Designing an antibody against a Dethiosulfovibrio acyl carrier protein

The target is acyl carrier protein from Dethiosulfovibrio: MSRADIELKVRQAVATELGMSVEDVPSDGDLETLGADSMNVVDIVMELEDAYGLEVPEEAMEAVKLVSDLTNYVAARVS

The starting antibody Fv, with heavy (HC) and light (LC) chains each numbered sequentially, is: VH: EVQLVESGGGLVQPGGSLRLSCAASEFTVSRDLMSWVRQAPGKGLEWVSVIDVLGQTNYADSVKGRFTISRDNSKNTLYLQMNSLRAEDTGVYYCARDDFDDGGYWGQGTLVTVSS VL: DIQMTQSPSSLSASVGDRVTITCQASQDISHNLNWYQQKPGKAPKLLIFDATTLQTGVPSRFSASGSGTDFTFTISSLQPEDIATYYCHQLPKFRETFGQGTRLEIK

In silico complex, binder last:
């Protein structure tokens, strides 16, 4: 799984949750600025957990601010 | 230009402690994957520890329970607290930013010598 | 844990020669492999990331290939300034491992 594949999957998960086109989700976009509330972030993270077989601790989930935070978290953990 | 500067190395007896610092300029340590990597004299590179963008940490088995990685965002500084030091911990300790677009940046290292 | 077996451990070649270094992972790491150069007395420098992507500013004589478990690093025409030790490095599962290194010398 390349980093580019992970980035696209993350942007797709954000786009789906927020009802946006993936082209409108910047790779380093601020989730709050894109309109995400805390429940949206939880749902996005859960989708990524399921897709990659990961667990994201609550304290890590609470630290998420940018789209790239999710990309970087996943990229450090998948092989 | 991005710079990483390690400090805090020195001579210490087995069982002792040291705290290493890595001061960063021209980027924020809280935004990147940051690692400590060591190199024993005449030997290869050995990963020690990592902290990610969300503050999660991991350690090589050889240091787990003895070393703690952390960062202080107000000082833009990465730390490695090393306790219960052993002779095999001797080496040059590098901090590194593992980022792809503007390169993996490494400091010049700080020497830790653990000797009776 | 993932082990990285790098070969050869040392290598001597002439200026202009093609140099090949290999790295084998103990399990499939996809493209999650980097190549580093370390000159004596200096910090390591990233040359290649994601198995094949050349870092900005790295000369085009450096290249790499592979995925999964078998990876190859190549210098197409060895230059005097390429004397160094070369390391492969991987990051999957939020852990990192370096190969043992390949010391490259010029005849």

Every structure and binding outcome here is predicted rather than measured.

Are HC L54→H, HC F100→W and LC F94→V harmful or helpful to the complex? Result: very harmful, the prediction says. In the starting design, HC L54 nestles against the target's A60, A63, V64, D69 and Y73, HC F100 touches target R3, and LC F94 lies against target R77. The mutant has no reliable placement. Polar histidine may suit that largely hydrophobic patch poorly, though any of the mutations could be responsible.

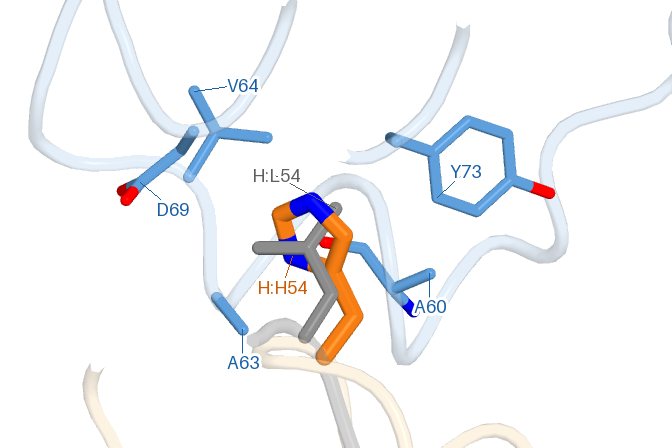
HC L54→H, overlaid on the earlier pose near target A60, A63, V64, D69 and Y73, with the old side chain gray, the new one orange and target residues blue. Here and below, any dashes link polar atoms that lie close in one sampled model; some don't hold up in repeat predictions, and the text doesn't count them.

Do LC D28→E, P92→V and K93→N push affinity up or down? Result: predicted affinity goes up, and this mutant becomes the current lead. LC K93 only grazed target A76 and R77, whereas asparagine makes a backbone-to-backbone hydrogen bond with A76. Removing a positive charge near R77 may help. LC V92 keeps proline's contact with target S79, which LC E28 still only brushes. Elsewhere, HC R31 gains target L66 and LC L91 gains A76, while HC F100 loses R3.

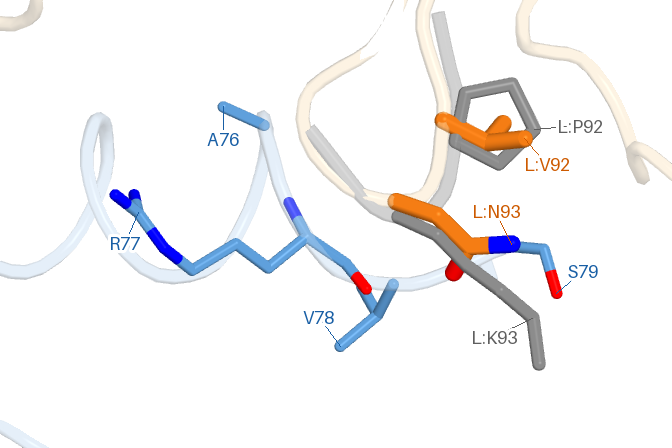
LC P92→V and K93→N beside target A76, R77, V78 and S79.

Do HC V53→P, LC V92→I and LC F94→M disrupt association with the target? Result: no, predicted association improves, and all three carry forward. HC P53 adds target N72 to valine's contact with D69, and LC I92 stays on target S79. LC M94 keeps the backbone bond to target A76 and now rests against both A76 and R77, perhaps because methionine bends to fit. LC N32 also gains a hydrogen bond to target V78's backbone, although HC D101 now sits near the like-charged target E7.

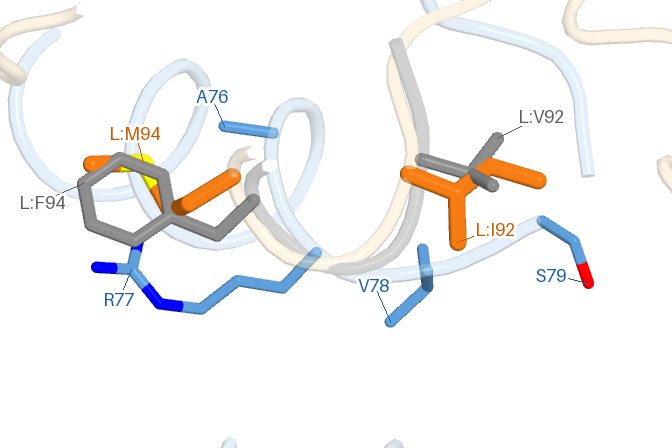
LC V92→I and F94→M beside target A76, R77, V78 and S79.

Where does a mutant with HC L33→N, P53→Q and D98→N stand against the current lead? Result: far behind in predicted binding. HC L33 sat against target A76, which asparagine scarcely reaches, and HC Q53 keeps target D69 but loses N72. HC 98 has no lasting contact either way. LC D50 and L91 also lose contacts, suggesting that polar replacements for snug nonpolar side chains loosen the wider interface.

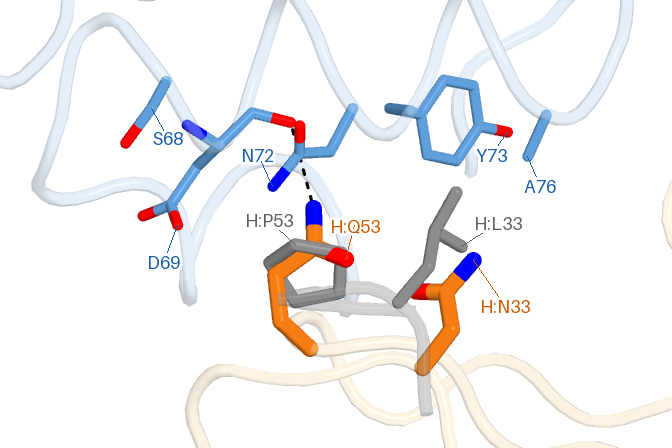
HC P53→Q and L33→N near target D69, N72, Y73 and A76.

What happens to affinity with HC R31→S, D32→E and P53→N? Result: predicted affinity falls. HC R31 lay against target L66, formed a salt bridge with D69 and hydrogen-bonded to N72 through its backbone. Serine merely skims N72, and HC E32 loses aspartate's faint touch there. HC N53 trades proline's packing for hydrogen bonds to D69, apparently too little compensation.

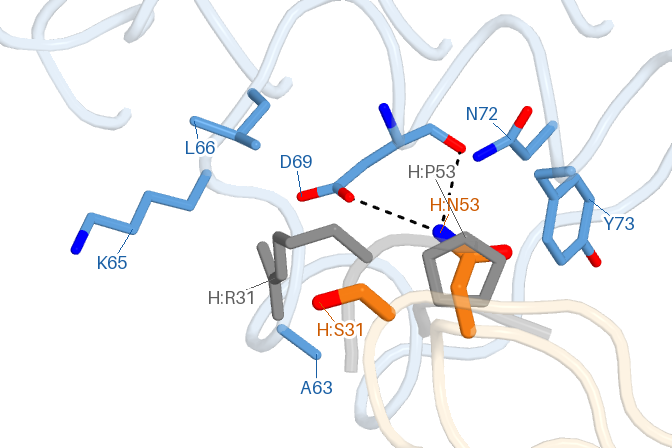
HC R31→S and P53→N near target L66, D69 and N72.

Would ordering HC D52→S with HC D98→S give a better binder? Result: no, a much worse one by prediction. HC D52 forms a salt bridge with target R77, which neutral serine cannot replace, and the mutant finds no convincing binding position. The lost charge pair is the obvious suspect, but HC D98, despite having no stable target contact, could support its own loop.

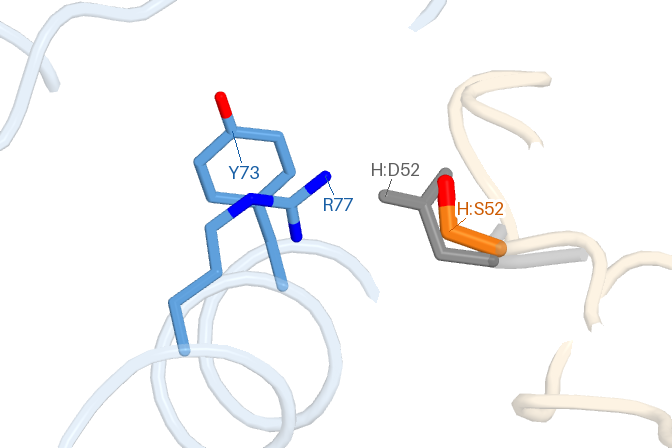
HC D52→S, overlaid on the earlier pose near target Y73 and R77.

Are HC T28→D and D32→Q harmful or helpful? Result: helpful in the model, and both join the current lead. HC 28 stays clear of the target, HC 32 grazes target N72 before and after, and LC D50 loses a hydrogen bond to target R3's backbone. These contacts do not explain the gain.

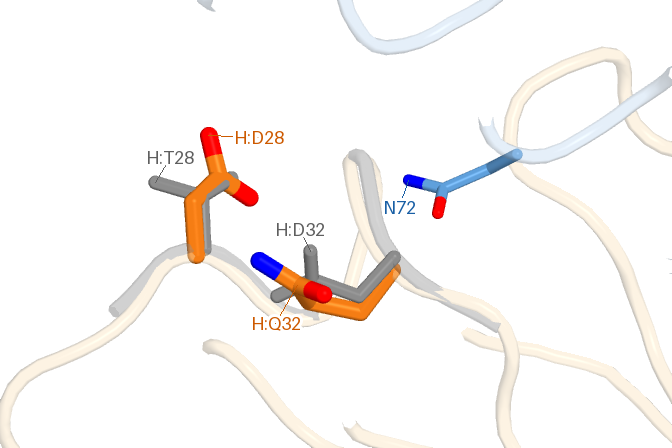
HC D32→Q and T28→D, with target N72.

Do HC R31→L and LC L91→N move affinity up or down? Result: sharply down, as computed. Leucine might preserve HC R31's contact with target L66 but cannot pair with D69's charge, while asparagine puts a polar group where LC L91 met the methyl of target A76. The complex cannot be modelled with confidence, and either change could be the cause.

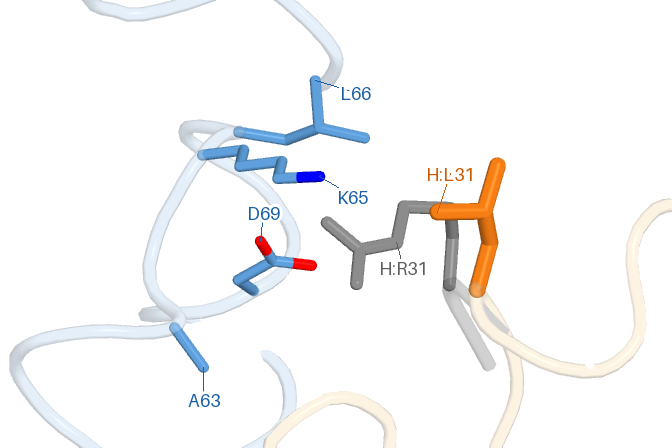
HC R31→L near target A63, K65, L66 and D69.

Do HC D99→G, LC S30→I and LC N32→S disrupt association? Result: no, they are predicted to promote it, and this mutant takes over as the current lead. Previously, LC S30 and N32 hydrogen-bonded to the backbones of target M1 and V78, respectively. Now LC I30, H31 and S32 all use their backbones to bond with target S79, and H31 also leans on target M1 and S2. The smaller serine may let this loop settle closer to the target's C-terminus. HC 99 makes no persistent contact in either form.

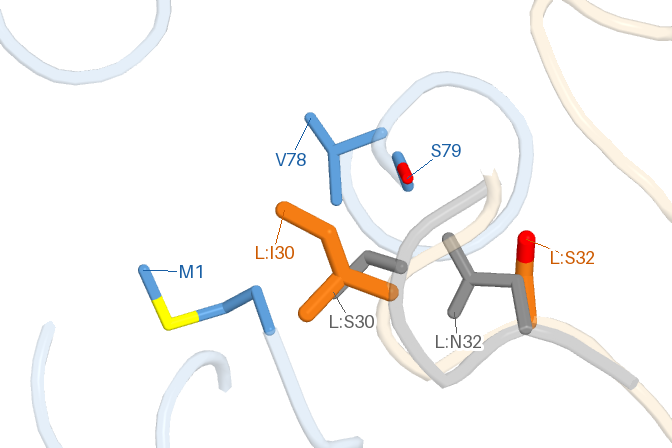
LC N32→S and S30→I beside target M1, V78 and S79.

Where does the LC S32→Y, D50→L mutant stand relative to the current lead? Result: a long way behind in predicted binding. LC Y32 reaches target V78 but gives up serine's backbone bond to S79, and LC I30 loses its bond too, suggesting that the ring crowds the loop. LC D50 touched target S2 and hydrogen-bonded to R3's backbone, whereas leucine hardly meets R3.

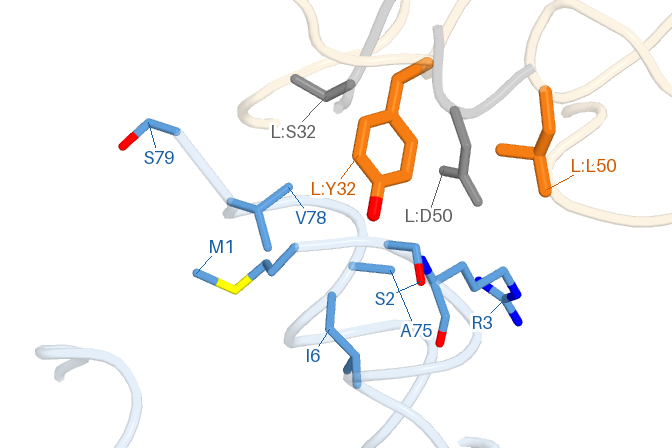
LC S32→Y and D50→L near target S2, R3, V78 and S79.

What happens to affinity with HC D52→S and F100→V? Result: predicted affinity drops steeply, and no dependable complex emerges. HC D52 lay against target Y73 and paired with R77, while HC F100 rested on target R3. Both replacements are smaller, and serine lacks the charge. This second setback involving D52→S points toward the salt bridge, though the mutation is never tested alone.

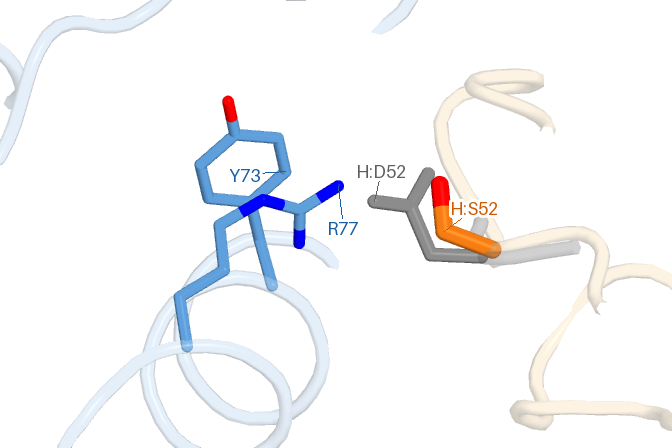
HC D52→S near target Y73 and R77.

Would ordering HC D101→T, LC E28→I and LC D50→N give a better binder? Result: no, the prediction is far worse. HC T101 removes the like charge near target E7 and touches R3, which looks attractive. However, LC N50 retains only glancing contact with target S2 and R3, and LC I30 and S32 lose their bonds to S79. LC 28 still just brushes S79. The weakened grip on the target's ends probably outweighs any electrostatic relief.

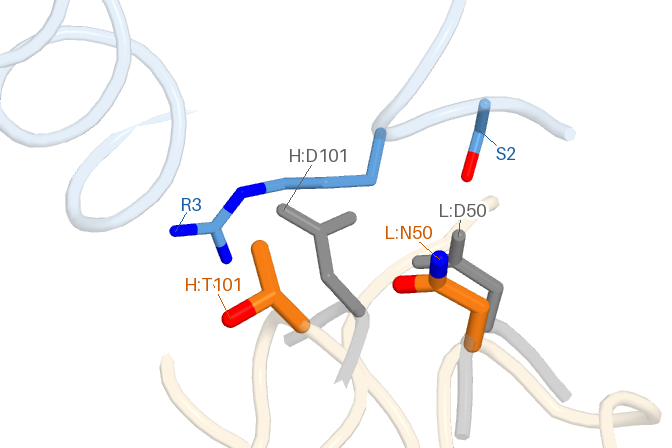
LC D50→N and HC D101→T near target S2 and R3.

Are HC L33→I, HC L54→Y and LC D50→P harmful or helpful? Result: strongly harmful, by prediction. With no trustworthy arrangement to inspect, the causes are conjecture. Tyrosine may be too bulky for HC L54's place among target A60, A63, V64 and Y73. Proline cannot reproduce LC D50's hydrogen bond to target R3, and isoleucine changes the shape HC L33 presents to target A76.

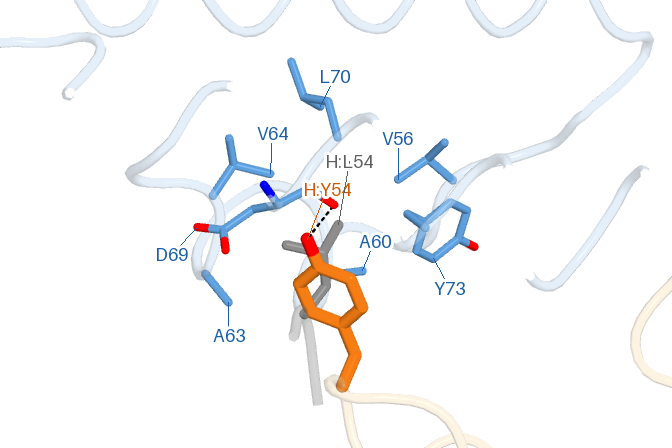
HC L54→Y near target A60, A63, V64 and Y73.

Do HC L33→V, HC F100→W and LC D50→Y push affinity up or down? Result: neither, it seems from the prediction, so the current lead stays. HC V33 keeps target A76 and adds N72, while HC W100 extends from target R3 to A75 and A76. LC Y50 holds target S2 but loses the hydrogen bond to R3. Gains may offset losses, and LC D50 is evidently replaceable in this company.

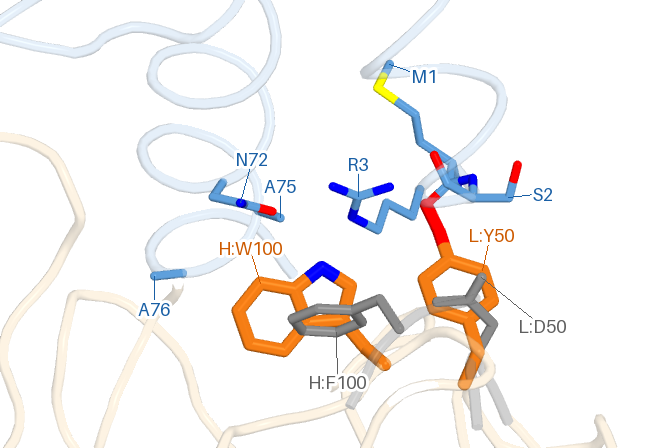
LC D50→Y and HC F100→W near target S2, R3, A75 and A76.

Do HC L33→P, HC L54→R and LC I29→L disrupt association? Result: yes, severely, according to the model, which cannot place the mutant reliably. Arginine brings bulk and charge to HC L54's hydrophobic patch around target V64. Proline could distort the backbone where HC L33 meets target A76, and LC I29, though only grazing target S79, may help shape its loop.

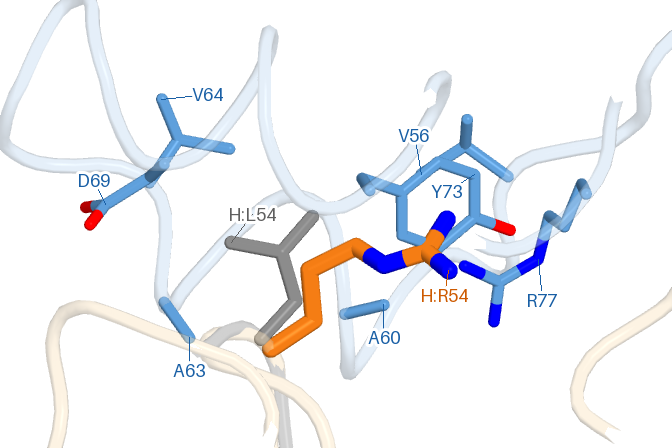
HC L54→R, overlaid on the earlier pose near target A60, A63, V64 and Y73.

The best design overall combines HC T28→D, D32→Q, V53→P and D99→G with LC D28→E, S30→I, N32→S, P92→I, K93→N and F94→M. It has a confidently modelled interface and is predicted to bind far better than the start.

Its sequence is: VH: EVQLVESGGGLVQPGGSLRLSCAASEFDVSRQLMSWVRQAPGKGLEWVSVIDPLGQTNYADSVKGRFTISRDNSKNTLYLQMNSLRAEDTGVYYCARDGFDDGGYWGQGTLVTVSS VL: DIQMTQSPSSLSASVGDRVTITCQASQEIIHSLNWYQQKPGKAPKLLIFDATTLQTGVPSRFSASGSGTDFTFTISSLQPEDIATYYCHQLINMRETFGQGTRLEIK

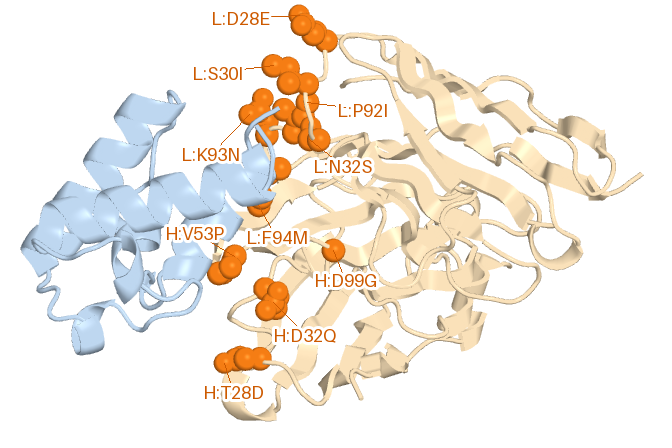
The final complex, with the target pale blue, the binder pale orange and side chains that differ from the start as orange spheres.

What does this target want? Since the mutations came in groups, each preference is an inference. On the heavy chain, the predictions favor arginine at HC 31 for target D69, aspartate at HC 52 for target R77, and leucine at HC 54 for the patch of A60, A63, V64 and Y73. They also favor proline at HC 53, leucine or valine at HC 33, and an aromatic ring at HC 100 against target R3.

On the light chain, they favor backbone hydrogen bonds to the target's C-terminal stretch: LC 30 to 32 on S79, with a small residue at 32, and LC N93 and M94 on A76 and R77. Nonpolar side chains at LC 91, 92 and 94 supply the packing. The predictions discourage removing either salt bridge, putting polar or bulkier residues at HC 54, and making changes that pull the light chain off S79.